Side-chain replacements in a nanobody against a phosphodiesterase

The target is a phosphodiesterase from Actinomycetota, or possibly one domain of it: MPDNPARSAQAATDLWSDVERSGYYPELMADALRAAIGSDDILAHVVHQETTIDDDMGIRRHVTVLVATPARLVVCHTDEHPPAEGHPYPHATTTTEVVPISRITSVALTTTVANPAAYVPGAACREATLVIGWGAVGHLDLEPASCGDENCEADHGYTGTMSADDLSLRVSEDGDGPAVVAQVLHFAGVVSEAASRART

The starting nanobody, numbered sequentially along the chain: QVQLVESGGGMVQPGGSLRLSCAASGFTSSNYIDSWVRRAPGKGPEWVSDINSDGSGIWYADSVKGRFTISRDNAKNTLYLQMNSLKPEDTALYYCARAEINPYPISDHWGQGTQVTVSS

Structure prediction before any mutation:
């Protein structure tokens, strides 16, 4: 059993501190996360914020919180919607998905380095993209395969693409800060290890 | 009552620098996020950068990463945007905005903007 109580307490403290620092309805986020995490130990987390602006100067705020526990992947998205005609008050939509670790089918991590010739072991990565799949129905787009000959009547079978991304998150040092990039790298490792164990 | 006033805009050659300021007054909330937003001629608004009230959280749009730096001086209740390596596509009317997070509901406040023009 690897965890001690002090490390587990620190991991939880770090999650709640980052949620508070996001500034985006932290009590709302915390309630949703506590319900999804339950009594599980927190192994790793990511807090990621993105802001967009509507054409009418409406600010939209998007916060994604990822939490890994020994049993669960928790994905929590909160979007803010400004007031509009017929909706006199702003509102927030929070979507929480709880995925058993055993359902995770893939963890893909793409990292970018600027000068590979100068790379040293353990160097901080400047950009990371995390993709996690857990077996949601993929979109499979099939098209008849062809040989490029318009007069060919031979059956070449099908070619297609499969989209299986249930979560995709891109972060960078310049846009999100080095701490968020480090969170994503660590999170990917924790989920990948937990998913591998659950399949055995 | 509450007011945000931008300043520091002007004309500059490509590769130059400007520092924008946004003076805030009349606000009583201590929990807020400040933003810079820009609107280029003939285009929709574009978010540039956010900073939270204690300066511990800072975010940038991809288009300005590495060139712009947001900061604040809480003693002066002033938000800054240091803009370096300016390009013609940075030409825009720059607004500051403050989102007061507590009490609910979130309320957004805007300045009137300051013009930045990057041309040779």
């Amino acid at each position: 059993m690897p965890d001690n109580p002090a490390r587990s307490a620190q991991a939880a403290t770090d999650l709640w501190s980052d949620v508070e620092r996001s500034g985006y309805y932290p009590e709302l986020m915390a309630d949703a996360l506590r319900a999804a995490i339950g009594s599980d130990d927190i192994l790793a987390h990511v807090v990621h914020q993105e802001t967009t602006i509507d054409d009418d100067m409406g600010i939209r705020r998007h916060v994604t919180v990822l939490v890994a526990t020994p049993a669960r992947l928790v994905v929590c998205h909160t979007d803010e919607h400004p007031p509009a005609e017929g909706h006199p008050y702003p509102h927030a939509t929070t979507t929480t998905e709880v995925v058993p670790i055993s359902r995770i089918t893939s963890v893909a991590l793409t990292t970018t380095v600027a000068n590979p010739a100068a790379y040293v072991p353990g160097a901080a990565c400047r950009e990371a993209t995390l993709v996690i799949g857990w077996g949601a129905v993929g979109h499979l787009d099939l098209e008849p395969a062809s040989c490029g000959d318009e007069n060919c009547e031979a059956d070449h079978g099908y070619t297609g693409t499969m989209s299986a991304d249930d979560l995709s998150l891109r972060v960078s040092e310049d846009g999100d800060g080095p701490a968020v990039v480090a969170q994503v790298l660590h999170f990917a490792g924790v989920v990948s290890e937990a998913a591998s164990r659950a399949r055995t | 009552q509450v007011q945000l006033v931008e300043s520091g805009g002007g004309m500059v050659q490509p590769g130059g620098s400007l520092r924008l300021s946004c003076a805030a007054s009349g606000f009583t909330s201590s929990n807020y996020i400040d933003s810079w937003v820009r609107r280029a001629p003939g285009k929709g608004p574009e978010w540039v950068s956010d900073i939270n009230s204690d300066g511990s959280g800072i975010w940038y749009a991809d288009s300005v990463k590495g060139r712009f730096t947001i900061s604040r001086d809480n003693a002066k209740n002033t938000l800054y945007l240091q803009m370096n390596s300016l390009k013609p596509e940075d030409t825009a009317l720059y607004y500051c905005a403050r989102a007061e997070i507590n009490p609910y509901p979130i309320s957004d406040h805007w300045g009137q903007g300051t013009q930045v023009t990057v041309s040779s």

All structures and binding changes here are computed predictions, not measurements.

1. Would the D50H+Y104I mutant bind more weakly than the starting design, or more strongly? Much more weakly, by prediction. In the starting design, Asp50 of CDR2 hydrogen-bonds to target Thr51, and Tyr104 of CDR3 rests against target Tyr25. The mutant cannot be placed reliably, so its contacts are unknown. Losing either the carboxylate or the aromatic pairing could be responsible. The starting design remains the incumbent.

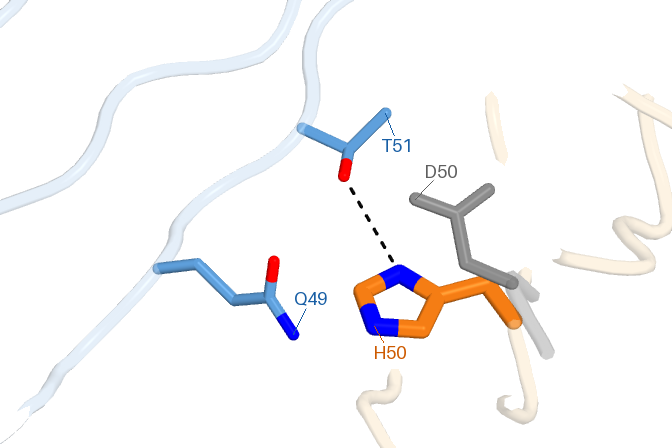
D50H near target Gln49 and Thr51, with the old side chain gray, the new one orange and target residues blue. In every panel, a dashed line is a polar contact in that particular model; the text goes by what most predictions agree on, which may be fewer bonds.

2. How does I101L+D108Y look for binding? Promising: predicted binding improves. In CDR3, Leu101 lies against target Gly23, as isoleucine did. Binder Tyr108 keeps the contact with target Ile59 but trades aspartate's salt bridge to target Arg61 for a hydrogen bond to target Glu80. Binder Ile106 and Trp110 also gain contacts with target Tyr24 and Ile53, respectively, so broader packing may explain the gain. Both replacements enter the incumbent.

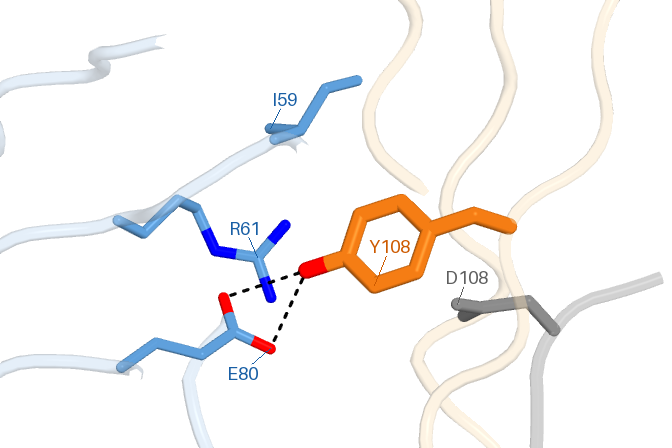
D108Y with target Ile59, Arg61 and Glu80.

3. What's the verdict on S56R+Y104W? Unfavourable, with weaker binding expected. Ser56 of CDR2 only grazes target Arg21, whereas arginine presses against it, bringing two positive charges together. Binder Trp104 keeps the packing with target Tyr25 and adds a hydrogen bond, but binder Ile106 loses its backbone hydrogen bond to that same residue. Either the repulsion or the lost bond could outweigh the new contacts.

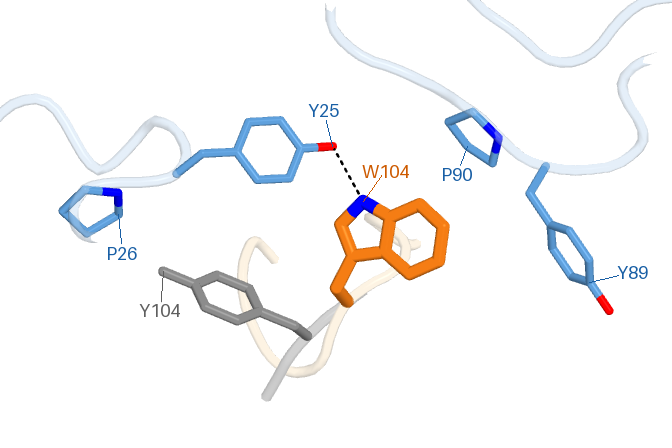
Y104W with target Tyr25, Pro26, Tyr89 and Pro90.

4. Does A99G+L101I leave binding increased, decreased or unchanged? Decreased, in the prediction. Binder Ala99 brushes target Arg61, while glycine makes no consistent contact and may loosen CDR3. Binder Ile101 still meets target Gly23. A salt bridge appears between binder Asp50 and target Arg61, but binder Tyr108 loses its bond to target Glu80, and binder Trp110 its contact with target Ile53. The incumbent stays.

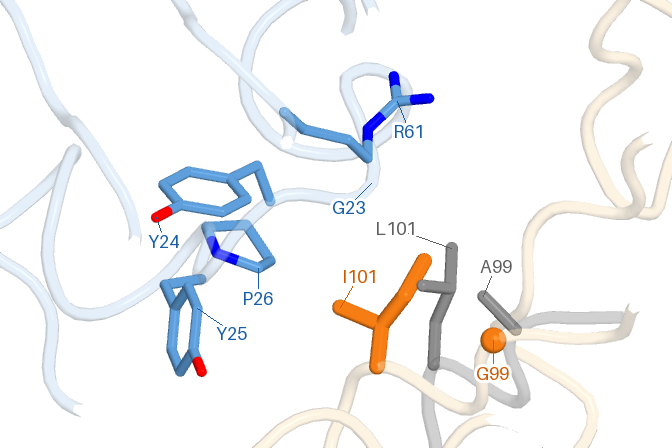
A99G+L101I with target Gly23, Tyr24, Tyr25, Pro26 and Arg61.

5. What's the binding outcome of I33M+Y108D? A predicted improvement. Ile33 of CDR1 skims target Ser22, Gly23, Gln49 and Arg61; of these, methionine skims only Ser22 and Gln49. The restored binder Asp108 sits against target Ile59, without tyrosine's bond to target Glu80. These contacts do not explain the gain. The mutant becomes the incumbent, carrying I33M+I101L relative to the start.

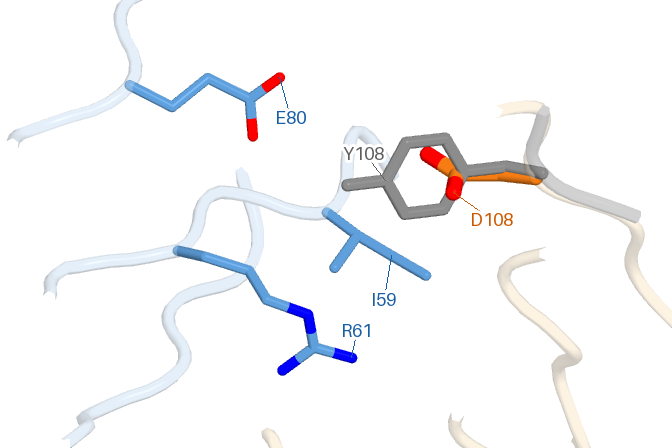
Y108D with target Ile59, Arg61 and Glu80.

6. Is A99F+P103R likely to harm binding? Yes, it is predicted to be very harmful. In the incumbent's CDR3, Ala99 lightly touches target Arg61 and Pro103 has no stable target contact. The mutant yields no trustworthy binding pose. Phenylalanine may be too large for alanine's space, or exchanging rigid proline for charged arginine may disturb the loop. Neither is kept.

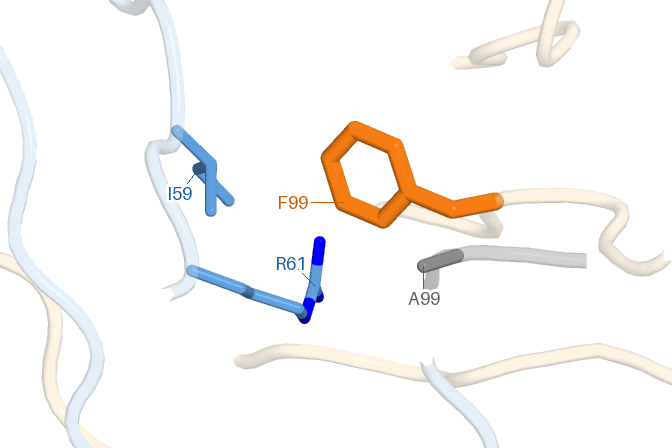
A99F with target Ile59 and Arg61.

7. Would S56K+L101I bind more weakly than the incumbent, or more strongly? Far more weakly, as modelled. Binder Lys56, like serine, hardly reaches target Arg21, though it brings a like charge nearby. Binder Ile101 loses leucine's contact with target Gly23, and binder Pro105 displaces Ile106 as a packing partner of target Tyr25. Isoleucine branches closer to the backbone than leucine, which may change how CDR3 settles.

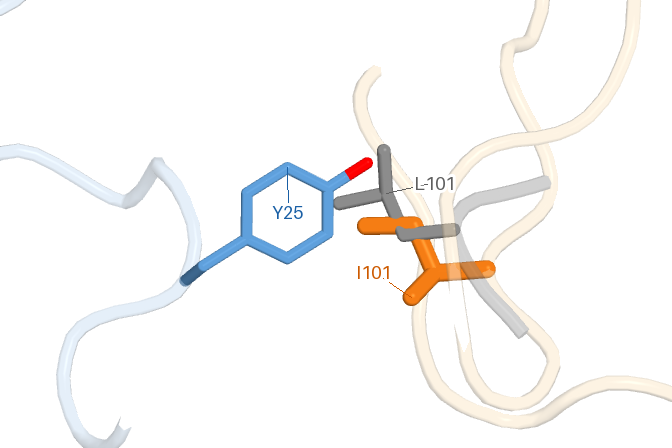
L101I with target Tyr25, the old binder superimposed on the new pose.

8. How does I106V+D108T look for binding? Poor; computed binding deteriorates sharply. Ile106 of CDR3 nestles against target Tyr24 and Tyr25, with a backbone hydrogen bond to the latter. Valine, one carbon shorter, keeps only the Tyr25 packing. Binder Thr108 scarcely reaches target Ile59, where aspartate made firm contact. A new hydrogen bond from binder Ser35 to target Arg61 apparently cannot offset this thinner packing.

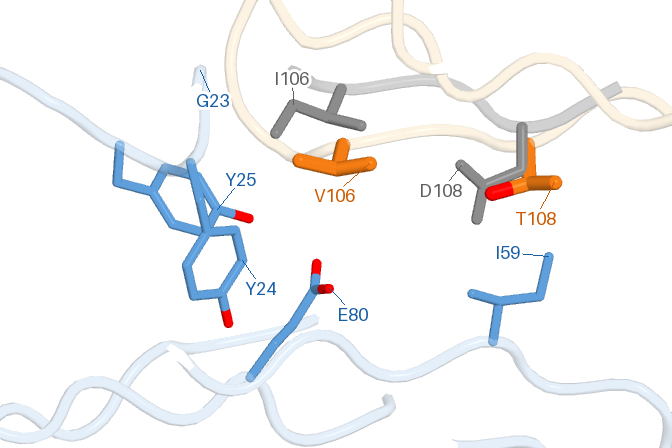
I106V+D108T with target Gly23, Tyr24, Tyr25, Ile59 and Glu80.

9. What's the verdict on S56W+W59H? Unfavourable: modelled binding weakens. In CDR2, Trp56 spreads over target Asp18, Arg21 and Ser22, well beyond serine's reach. Binder His59 keeps tryptophan's contact with target Gln49 and adds target Asp176, while binder Asp54 gains a salt bridge to target Arg21. The added contacts leave the decline unexplained, although the smaller ring at binder position 59 is a candidate.

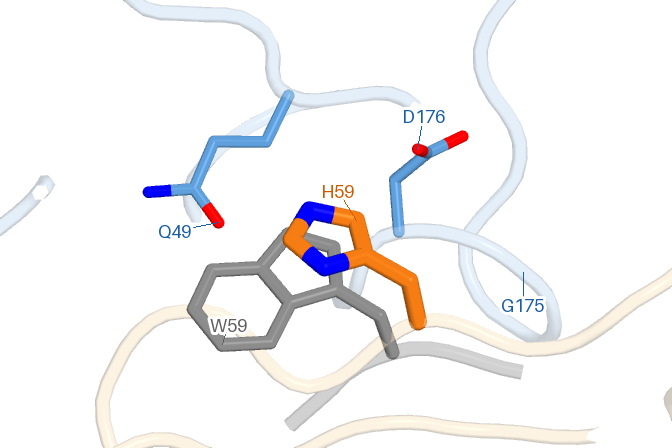
W59H with target Gln49, Gly175 and Asp176.

10. Is binding increased, decreased or unchanged by M33Y+D50L? Greatly decreased, according to the prediction. Binder Tyr33 leans on target Tyr24, a fuller contact than methionine's glancing ones. Binder Leu50, however, cannot make aspartate's hydrogen bond and merely brushes target Tyr24 and Thr51. Offering a hydrocarbon to the threonine's hydroxyl plausibly costs more than the new aromatic contact returns.

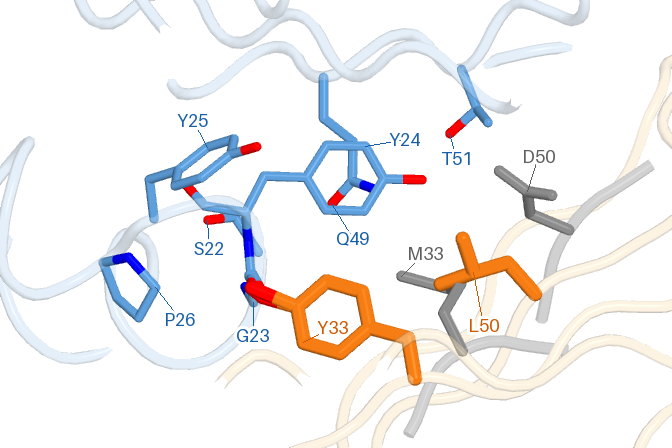
M33Y+D50L with target residues including Ser22, Tyr24, Gln49 and Thr51.

11. What's the binding outcome of D50S+W59Y? A predicted reduction. Binder Ser50 is polar but seems too short to replace aspartate's bond to target Thr51, and it makes no lasting contact. Binder Tyr59 stays against target Gln49 and adds a hydrogen bond to it. The missing Thr51 bond, the smaller ring, or both may account for the loss.

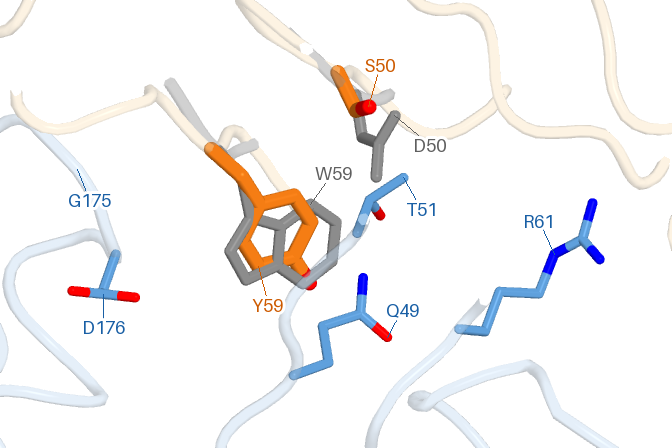
D50S+W59Y with target Gln49, Thr51, Arg61, Gly175 and Asp176.

12. Is M33D+W59Q likely to harm binding? Yes, weaker binding is expected. Binder Asp33 replaces methionine's light touches with a hydrogen bond to target Tyr24. Binder Gln59 still lies against target Gln49, and now hydrogen-bonds to its backbone and to target Asp176. Polar groups must shed water to form such bonds, so these may be worth less than the nonpolar surface given up.

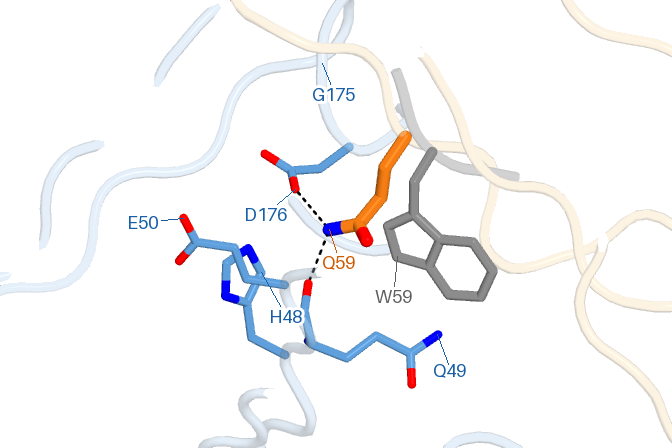
W59Q with target His48, Gln49, Glu50, Gly175 and Asp176.

13. Would L101W+Y104W weaken or strengthen the incumbent's binding? It is predicted to weaken it severely. Binder Trp101 covers target Gly23 and binder Trp104 meets target Tyr25, the same partners that leucine and tyrosine had. The contacts therefore offer no explanation, though two bulky indole rings may be hard to fit into one loop.

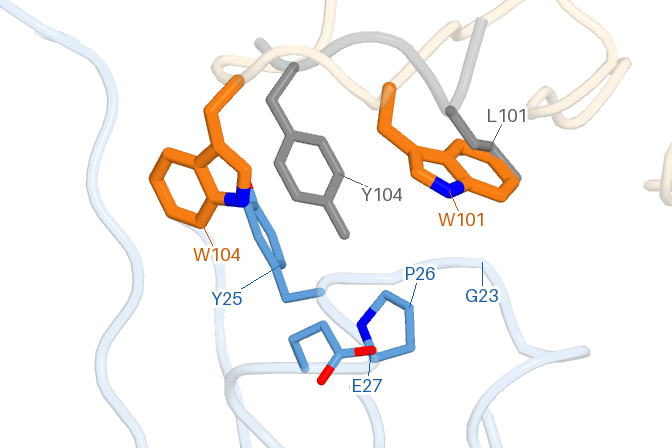
L101W+Y104W with target Gly23, Tyr25, Pro26 and Glu27.

14. How does W59S+D108W look for binding? Very poor, with a large computed loss. Binder Ser59 gives up tryptophan's packing against target Gln49 and only grazes target Gly175. Nearby, binder Lys65 shifts its packing from target Asp174 to Gly175. Binder Trp108 still contacts target Ile59 but removes a negative charge near target Arg61. Either the lost ring or the exchange of charge for bulk could matter.

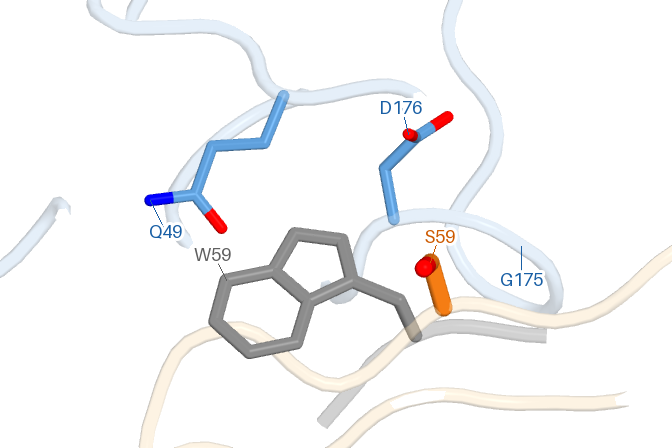
W59S with target Gln49, Gly175 and Asp176.

15. What's the verdict on P103S+S107E? Favourable: predicted binding improves. Neither CDR3 position contacts the target consistently, before or after, so no direct interaction accounts for this. Serine allows backbone angles that proline forbids, and glutamate adds a negative charge, so the benefit may come through loop shape or electrostatics. Both replacements join the incumbent.

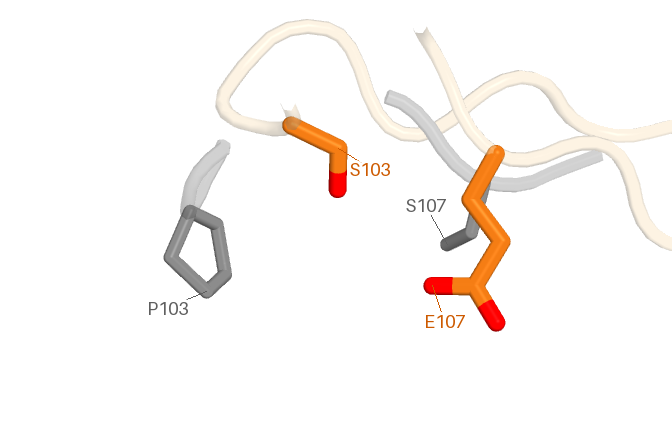
P103S+S107E, with the old binder superimposed on the new pose and no target residue close enough to draw.

16. Does L101I+D108N leave binding increased, decreased or unchanged? Strongly decreased, as modelled. In the incumbent, Leu101 now touches target Gly23 and Tyr24, and Asp108 again forms a salt bridge with target Arg61. Isoleucine keeps only Tyr24, while neutral asparagine stays against target Ile59 but loses the bridge. Binder Asp50 also loses a hydrogen bond to target Tyr24, and binder Ile106 its packing with target Arg61. Together, two conservative replacements seem to unsettle a connected set of contacts.

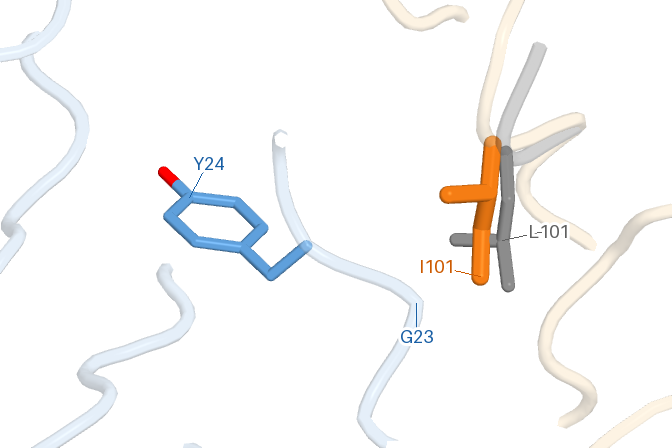
L101I with target Gly23 and Tyr24.

The best design is mutant 15, which carries I33M+I101L+P103S+S107E and is predicted to bind far better than the start, with a confidently modelled interface: QVQLVESGGGMVQPGGSLRLSCAASGFTSSNYMDSWVRRAPGKGPEWVSDINSDGSGIWYADSVKGRFTISRDNAKNTLYLQMNSLKPEDTALYYCARAELNSYPIEDHWGQGTQVTVSS

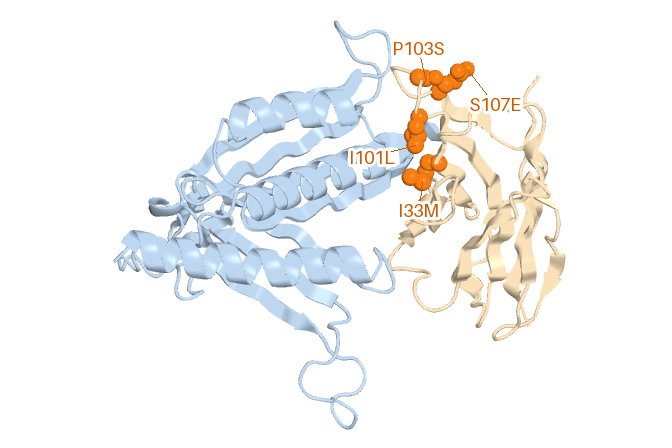
The final complex, with the target pale blue, the binder pale orange and side chains that differ from the start as orange spheres.

So what does this target want? The predictions favour nonpolar and aromatic side chains against the target's Gly23 to Tyr25 loop, supplied by binder Met33, Leu101, Tyr104 and Ile106. On the target's strands, they favour binder Asp50 hydrogen-bonding to Thr51 and binder Trp59 lying against Gln49; every mutant that replaces either fares worse. Binder Asp108 suits target Ile59 and Arg61, although tyrosine there also appears in an improved mutant. Binder Ser103 and Glu107 are favoured as a pair despite making no steady contact.

The modelled interface also draws on framework positions that no mutant tests. Binder Val37, Pro45, Trp47, Tyr95 and Trp110 cover the target's hydrophobic Ile53, Met57 and Ile59. Binder Tyr60, Asp62 and Lys65 make polar links to target Gly175, Arg170 and Ser172, respectively.

Replacements always come in pairs here, so individual blame is tentative. Still, the predictions argue against isoleucine at binder position 101, tryptophan at 104, a shorter side chain at 106, large or positive residues at 56, and glycine or phenylalanine at 99. They also discourage trading broad packing for extra hydrogen bonds, since a mutant can gain contacts and still lose predicted affinity.